Designing a minibinder against an Actinomycetes antibiotic biosynthesis monooxygenase

The surface that the binder covers on this antibiotic biosynthesis monooxygenase from Actinomycetes is made of helices and their adjoining loops. Phenylalanines, alanines and prolines offer nonpolar packing, while aspartates and a glutamate offer partners for hydrogen bonds and salt bridges.

The target's sequence is: MYLAAYHFEGNATELLPAYDKLLAAFPPEQILLHACVTRAGGITVFDACPTEADFTAFSTDPGFAAAIADAGLPPARVEPLGEVHAAHGSRTVPS

The starting minibinder, 84 residues long, is: MLLEEVLDFLSRSEDGVVKATMRGYSPEQQRELARTVQAFLRHGDDFDAVLREMMSRPDAALFPIFMIQVAQRAYRLLMEARAQ

A model of the two together, with the target as the first chain:
């Protein structure tokens, strides 16, 4: 499982509704590992793919770039992070 | 359902993600998306079965996940429309 970060610069109050619109298009049962974090300069979305090759394809898919723009998000700055050694979670965080 | 009929449905979709994806895809990619929707029509609403079919092709794209996600969404929209 390969983890990456997608950084979106801007006002988090405006970015979060756009992020919610984009996320709603994907069933939660298909999510491996996902978190959206608000920061002073925008938001950061952590998301995992099954492999590094899957991440490369997903993050460079022109359909994904188009969907991001249509939702109202600026282009993502994509940060590859690495292979997930361990992940733990015991609760769903309210969105 | 014929490939051309699926392409027509995708091209006319008012769904934001489907519409945006069609705009971002080349004609060849739009055709692959339509073929992926046809796979859902054969397998039903089974993401893993469609993924296994797509990854089993000799010329398989390495990276079908986003396309399969959009195709699953489009398949669900198509089935809703046909039920009305």
């Amino acid at each position: 499982m390969y983890l990456a970060a997608y950084h979106f610069e801007g006002n988090a109050t405006e970015l979060l509704p756009a992020y919610d619109k984009l996320l709603a298009a994907f069933p939660p049962e298909q999510i491996l590992l996902h978190a959206c974090v608000t920061r002073a300069g925008g938001i950061t979305v952590f998301d995992a793919c099954p492999t590094e090759a899957d991440f490369t394809a997903f993050s460079t898919d022109p359909g994904f770039a188009a969907a991001i723009a249509d939702a109202g998000l600026p282009p993502a700055r994509v940060e590859p992070l690495g292979e997930v050694h361990a992940a733990h979670g015991s609760r769903t965080v309210p969105s | 359902m014929l490939l051309e009929e699926v392409l027509d449905f995708l091209s006319r979709s008012e769904d934001g993600v489907v519409k945006a994806t069609m705009r971002g895809y080349s004609p060849e990619q739009q055709r692959e998306l339509a073929r992926t929707v046809q796979a859902f029509l054969r397998h039903g609403d089974d993401f893993d079965a469609v993924l296994r079919e797509m990854m089993s092709r000799p010329d398989a794209a390495l990276f079908p996940i986003f396309m399969i996600q959009v195709a699953q969404r489009a398949y669900r929209l198509l089935m809703e429309a046909r039920a009305q």

All structures and outcomes here are computed predictions, not laboratory measurements. Each candidate makes one or more replacements in the binder and is compared with the current lead, the best design so far, from which it is built.

What does F63V do in a binder loop at the interface? This candidate is predicted to bind far better than the starting design. The binder's Phe63 rests against target Ala53 and Ala57, whereas valine has no lasting partner. Binder Met55 now reaches target Pro50, and binder Leu62 meets target Ala53 and Asp54, though some contacts elsewhere lapse. The smaller side chain may let the loop settle more comfortably. F63V is kept, and this becomes the current lead.

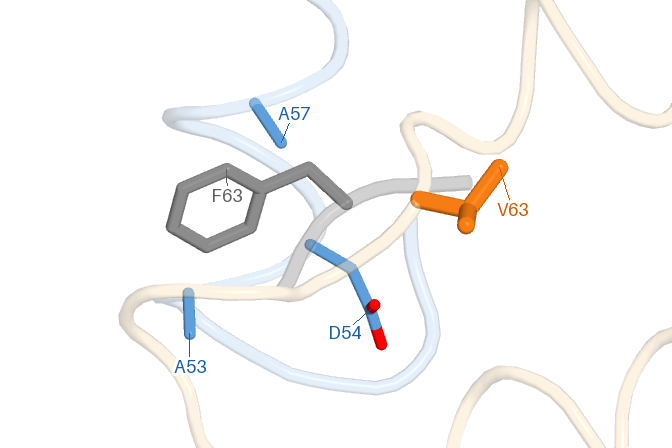
F63V near target Ala53, Asp54 and Ala57, with the old side chain gray, the new one orange and target residues blue. The close-ups each come from a single predicted structure, whose polar contacts are dashed; the description keeps to bonds found in a majority of the models.

How does I65V/Q72F, in the binder's fifth helix, fare? It underperforms in silico by a wide margin. Binder Ile65 touches target Pro50, Asp54 and Phe58, and the shorter valine loses Pro50. Binder Gln72 hydrogen-bonds to target Gln30, which phenylalanine cannot do, and the ring lies against target Pro27 instead. Either loss could matter, and neither replacement is kept.

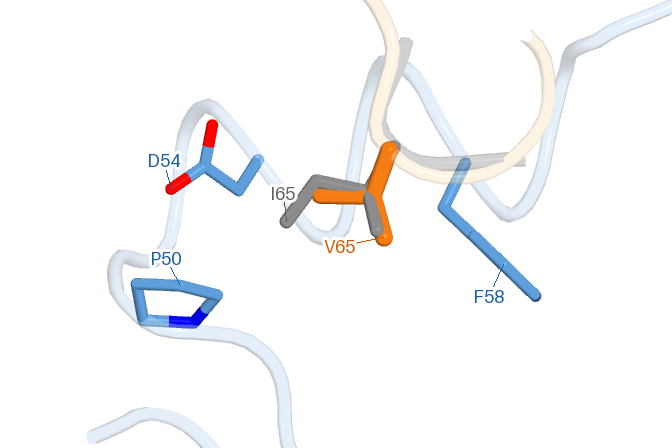
I65V beside target Pro50, Asp54 and Phe58.

What follows from V70E in the same helix? It is expected to reduce affinity sharply. The binder's Val70 sits against target Phe26, but with glutamate the complex cannot be modelled reliably. A likely reason is the cost of burying a negative charge against a nonpolar ring. Valine stays.

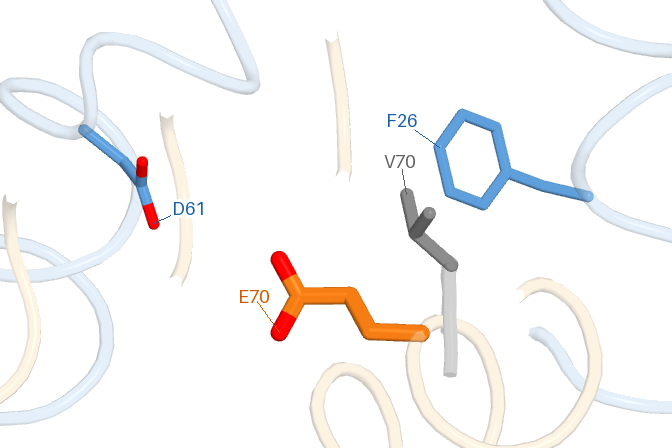
V70E with target Phe26 and Asp61.

What about R76G, farther along that helix? The candidate is predicted to bind worse and is set aside. Binder Arg76 forms a salt bridge with target Glu29, while glycine makes no steady contact. Losing the charge pair probably explains the result, and glycine may also loosen the helix.

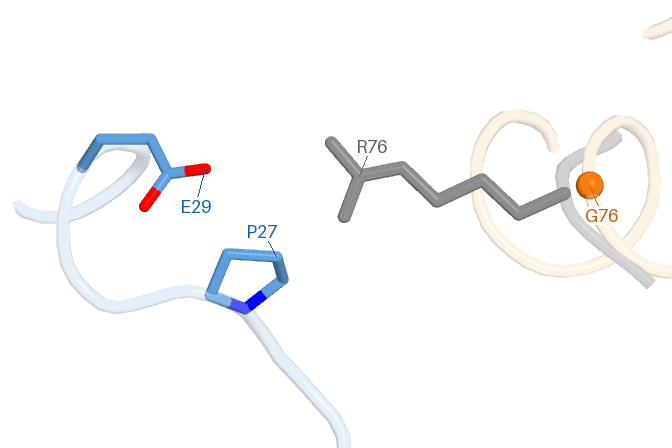
R76G near target Pro27 and Glu29.

How does the interface respond to F66L? Predicted binding is much worse. The binder's Phe66 nestles among target Phe26, Phe58, Gly63, Phe64 and Ala67, and the leucine variant has no dependable placement on the target. Leucine is also nonpolar, so this pocket seems to need the size and flat face of an aromatic ring. The current lead keeps phenylalanine.

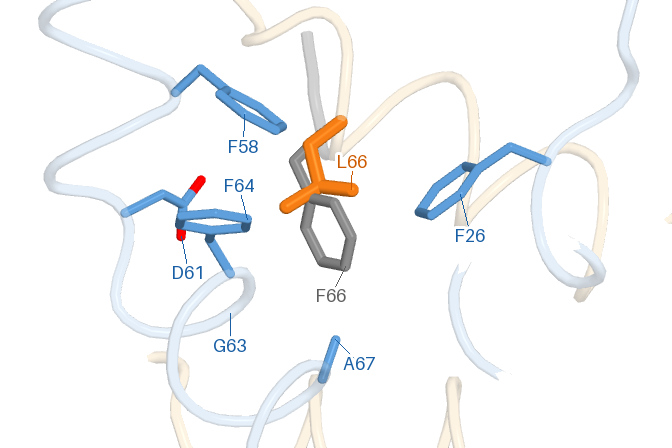
F66L among target Phe26, Phe58, Asp61, Gly63, Phe64 and Ala67.

Where does L33F/I65L rank? It falls far below the current lead in silico and is dropped. Binder position 33, in the third helix, has no regular contact with the target as either residue. At binder position 65, leucine retains target Phe58 but lets go of Pro50 and Asp54. That could reflect leucine's different branching or a disturbance of the binder's fold by the new ring, and the pair cannot separate the two.

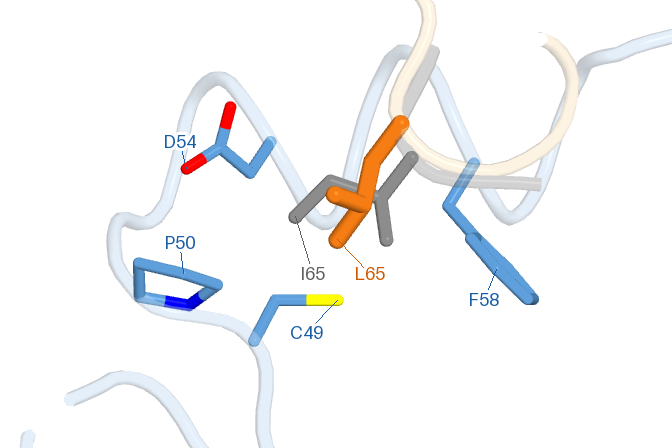
I65L with target Cys49, Pro50, Asp54 and Phe58.

What is the effect of Q29I, also in the third helix? A large loss of affinity is expected, so glutamine stays. Binder Gln29 only grazes target Pro62, and isoleucine finds no stable partner. Elsewhere, binder Met55 and Leu62 lose their respective contacts with target Pro50 and Asp54. These modest shifts do not readily explain so large an effect.

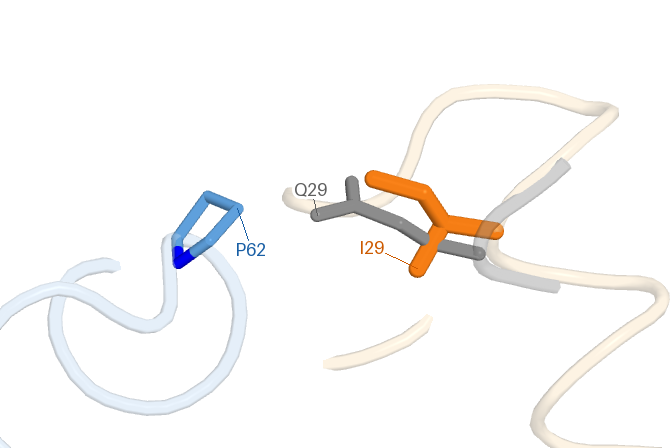
Q29I near target Pro62.

What happens with T21Y in the binder's second helix? This candidate is predicted to bind far worse. Binder Thr21 just brushes target Gly63, while tyrosine lies against Gly63, Phe64 and Ala67. Meanwhile binder Val17 parts from target Phe26, and binder Tyr25 from target Pro62. The bulky ring appears to win its contacts by displacing its neighbours, and it is not kept.

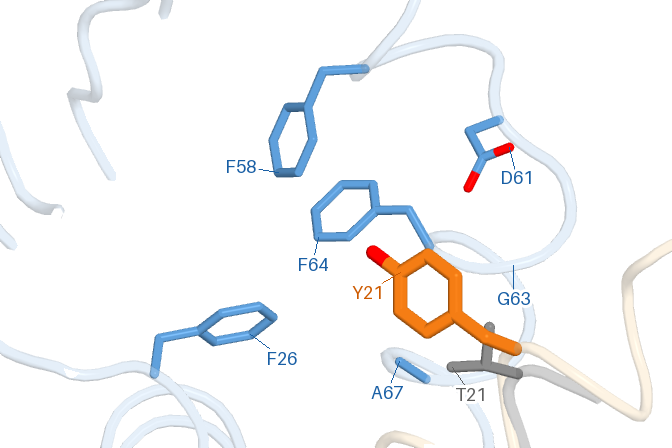
T21Y with target Phe26, Phe58, Asp61, Gly63, Phe64 and Ala67.

How does P64R, in the loop before the fifth helix, compare? It strongly underperforms in silico and is discarded. Like binder Pro64, arginine touches target Ala57 and Asp61, but it forms no salt bridge with the aspartate. Nearby, binder Leu62 loses target Ala53. The long side chain may fit poorly here and shift the loop.

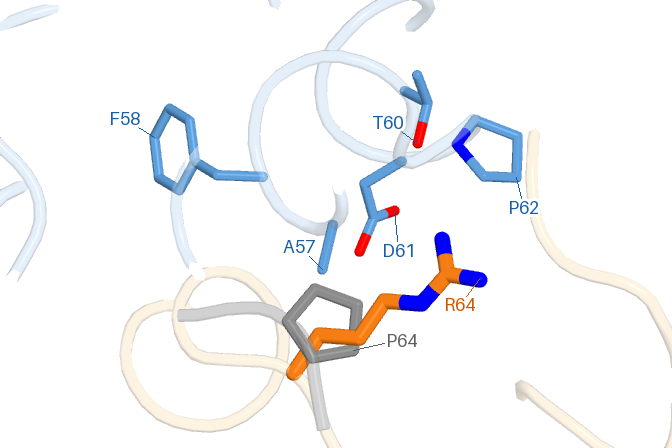
P64R beside target Ala57, Phe58, Thr60, Asp61 and Pro62.

What does R73W bring to the fifth helix? It is expected to reduce affinity greatly. Binder Arg73 both touches target Ala25 and hydrogen-bonds to its backbone. Tryptophan preserves only the packing, and binder Ile65 also slips away from target Pro50. The missing bond may contribute, as may the difficulty of accommodating a broad, rigid ring. Arginine remains.

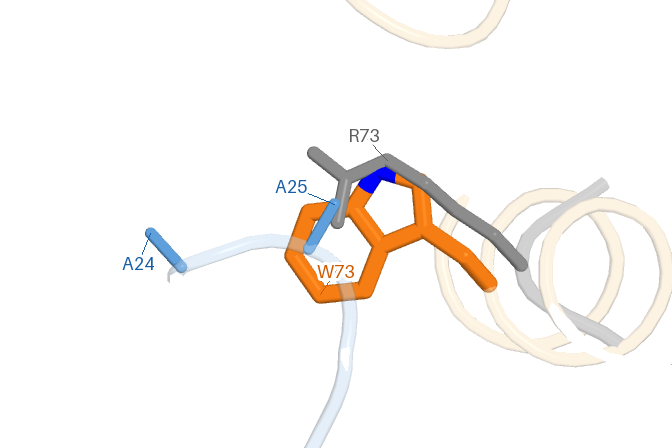
R73W next to target Ala24 and Ala25.

And what of P64K? This candidate is predicted to bind much worse, leaving the current lead unchanged. Binder Pro64 lies against target Ala57 and Asp61, but lysine gives no trustworthy arrangement from which to read new contacts. Together with the arginine result, this suggests that long, positive side chains do not suit the position, despite the nearby aspartate.

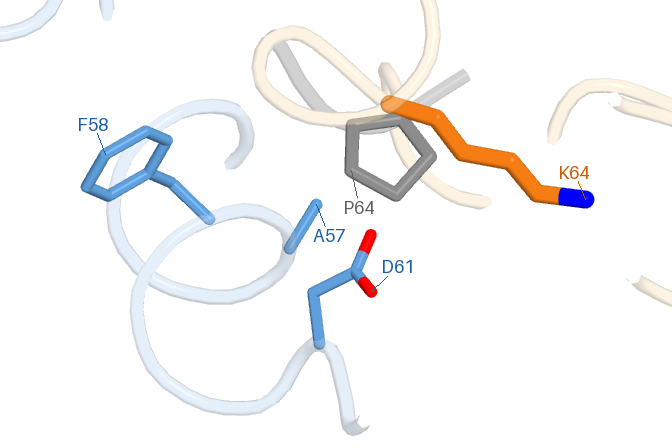
P64K with target Ala57, Phe58 and Asp61.

What comes of L51R/P64S? The pair is expected to enhance affinity. In the binder's fourth helix, Leu51 has no steady partner, whereas arginine forms a salt bridge with target Asp54. Binder Ser64 keeps proline's contact with target Ala57 and adds a hydrogen bond to target Asp61, although binder Met55 and Leu62 lose their packing. Both new side chains complement acidic groups, so either or both could be responsible. They join F63V in the current lead.

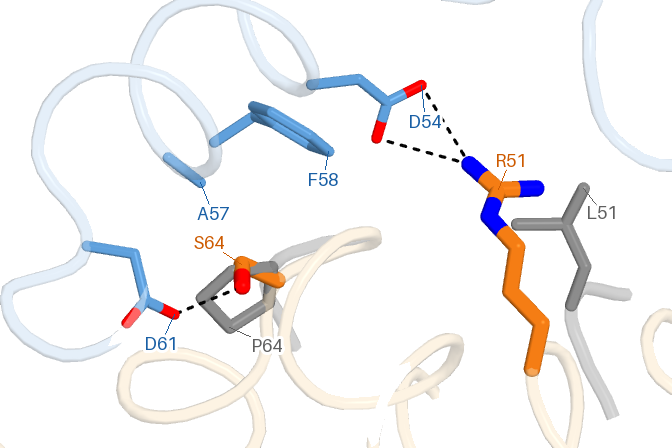
L51R and P64S with target Asp54, Ala57, Phe58 and Asp61.

How does F66N fare on this background? Its computed binding is far worse, and it is rejected. Asparagine still touches target Phe58, Asp61 and Phe64, but gives up the contacts that binder Phe66 makes with target Phe26, Gly63 and Ala67. A small polar amide presumably leaves the nonpolar pocket underfilled, in keeping with the leucine result.

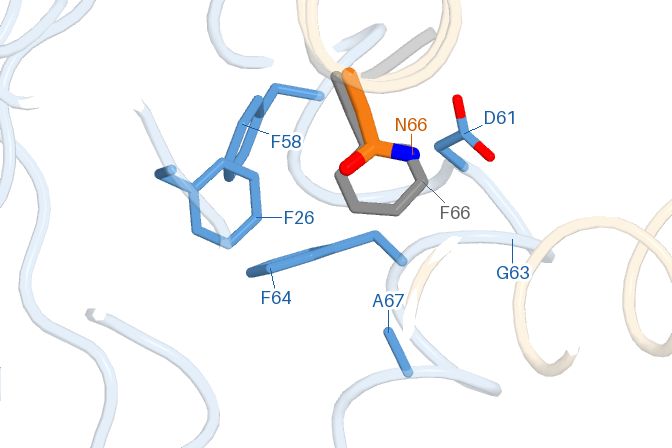
F66N among target Phe26, Phe58, Asp61, Gly63, Phe64 and Ala67.

What does Q69V do one helical turn away? Predicted affinity is essentially unchanged, and the current lead stands. Valine leans on target Phe26 as binder Gln69 does, so the amide seems dispensable. Binder Arg73 loses its packing and hydrogen bond with target Ala25, which hints that the earlier tryptophan penalty involves more than that bond.

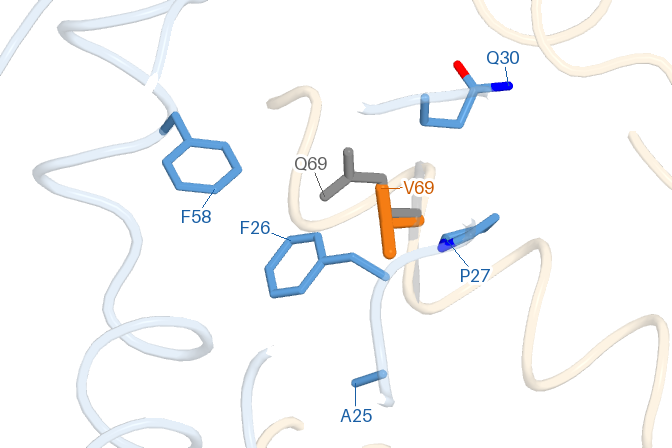
Q69V near target Ala25, Phe26, Pro27, Gln30 and Phe58.

Where does R51K/S64A leave the design? It underperforms heavily in silico and is not adopted. Lysine maintains the salt bridge from binder position 51 to target Asp54. Alanine still touches target Ala57 but lacks the hydroxyl through which binder Ser64 bonds to target Asp61. That lost bond is a plausible cause, though the switch from arginine to lysine may also cost something.

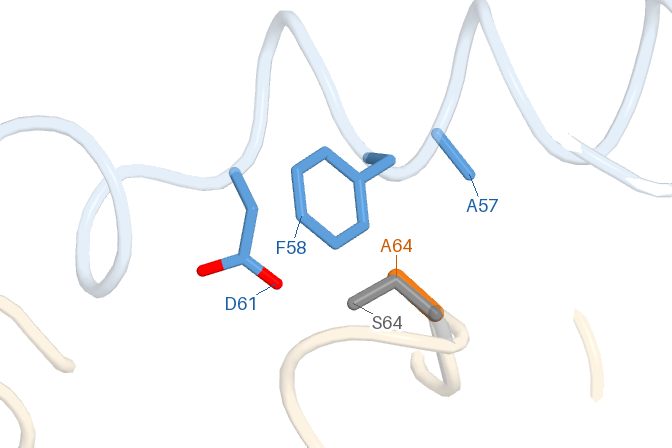
S64A beside target Ala57, Phe58 and Asp61.

What is the result of V17I in the second helix? The candidate is predicted to bind about as well as the current lead, which keeps valine. Both side chains rest on target Ala25, and binder Thr21 loses touch with target Gly63. The extra carbon finds no new partner.

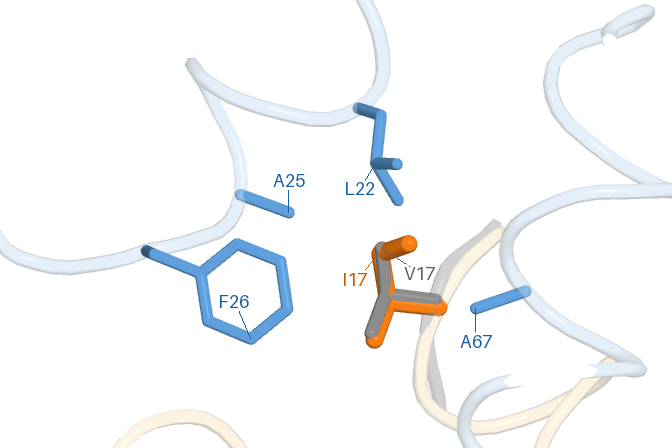
V17I with target Leu22, Ala25, Phe26 and Ala67.

How does G24V/I65Y perform? Weaker binding is predicted, so neither replacement goes forward. Valine makes fuller contact with target Pro62 and Ala66, which binder Gly24 only skims. Tyrosine keeps target Pro50 and Phe58 but loses the contact of binder Ile65 with target Asp54, while binder Gln72 gains a hydrogen bond to target Gln30. Added bulk at either site may be unwelcome, but the contacts do not settle the cause.

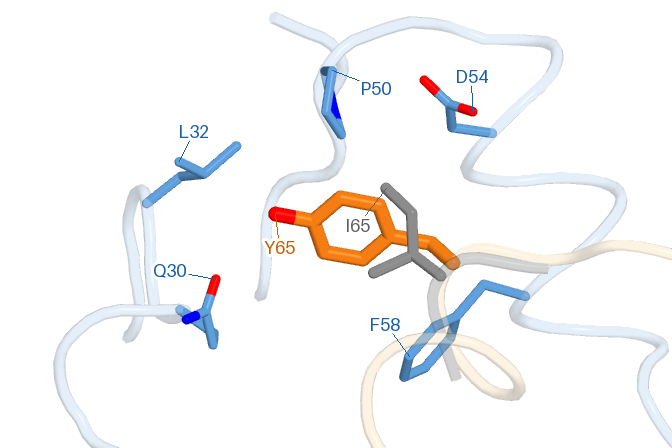
I65Y with target Gln30, Leu32, Pro50, Asp54 and Phe58.

What does I65L do by itself? It roughly ties with the current lead in silico, and isoleucine is retained. Leucine covers the same target residues, Pro50, Asp54 and Phe58, and binder Gln69 gains contact with target Pro27. This points toward L33F as the trouble in the earlier pair, although that candidate also lacks L51R/P64S.

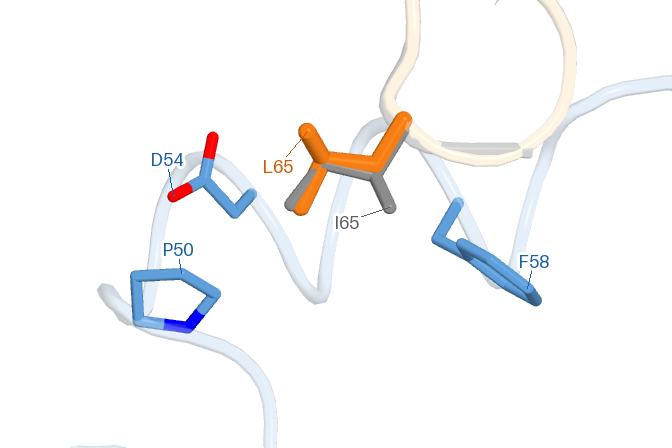
I65L beside target Pro50, Asp54 and Phe58.

The best design overall carries L51R/F63V/P64S. It is predicted to bind far better than the starting design, and its interface is modelled with confidence.

Its sequence is: MLLEEVLDFLSRSEDGVVKATMRGYSPEQQRELARTVQAFLRHGDDFDAVRREMMSRPDAALVSIFMIQVAQRAYRLLMEARAQ

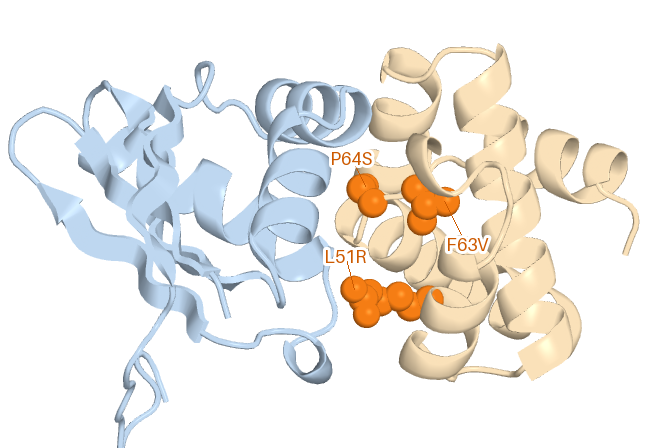
The whole final complex, with the target pale blue, the binder pale orange and the side chains of L51R/F63V/P64S as orange spheres.

Against this target, the predictions favor a nonpolar centre built on binder Phe66, whose ring sits among target Phe26, Phe58 and Phe64. Beside it, binder position 65 takes isoleucine, or leucine in the final background, against target Pro50, Asp54 and Phe58. Binder position 70 favors nonpolar valine over glutamate. There is some freedom at binder position 17, which accepts valine or isoleucine, and at 69, which accepts glutamine or valine.

Around that centre, the predictions favor partners for the target's acidic side chains: binder Arg76 for target Glu29 and, tested as a pair, binder Arg51 for target Asp54 with binder Ser64 for target Asp61. The binder's loop does best with compact residues, valine at 63 and serine at 64. The choices to avoid in the binder are a smaller, nonaromatic residue at 66, long positive side chains at 64, glycine at 76, isoleucine at 29, and bulky rings at 21, 63 or 73, even where such a ring touches more of the target.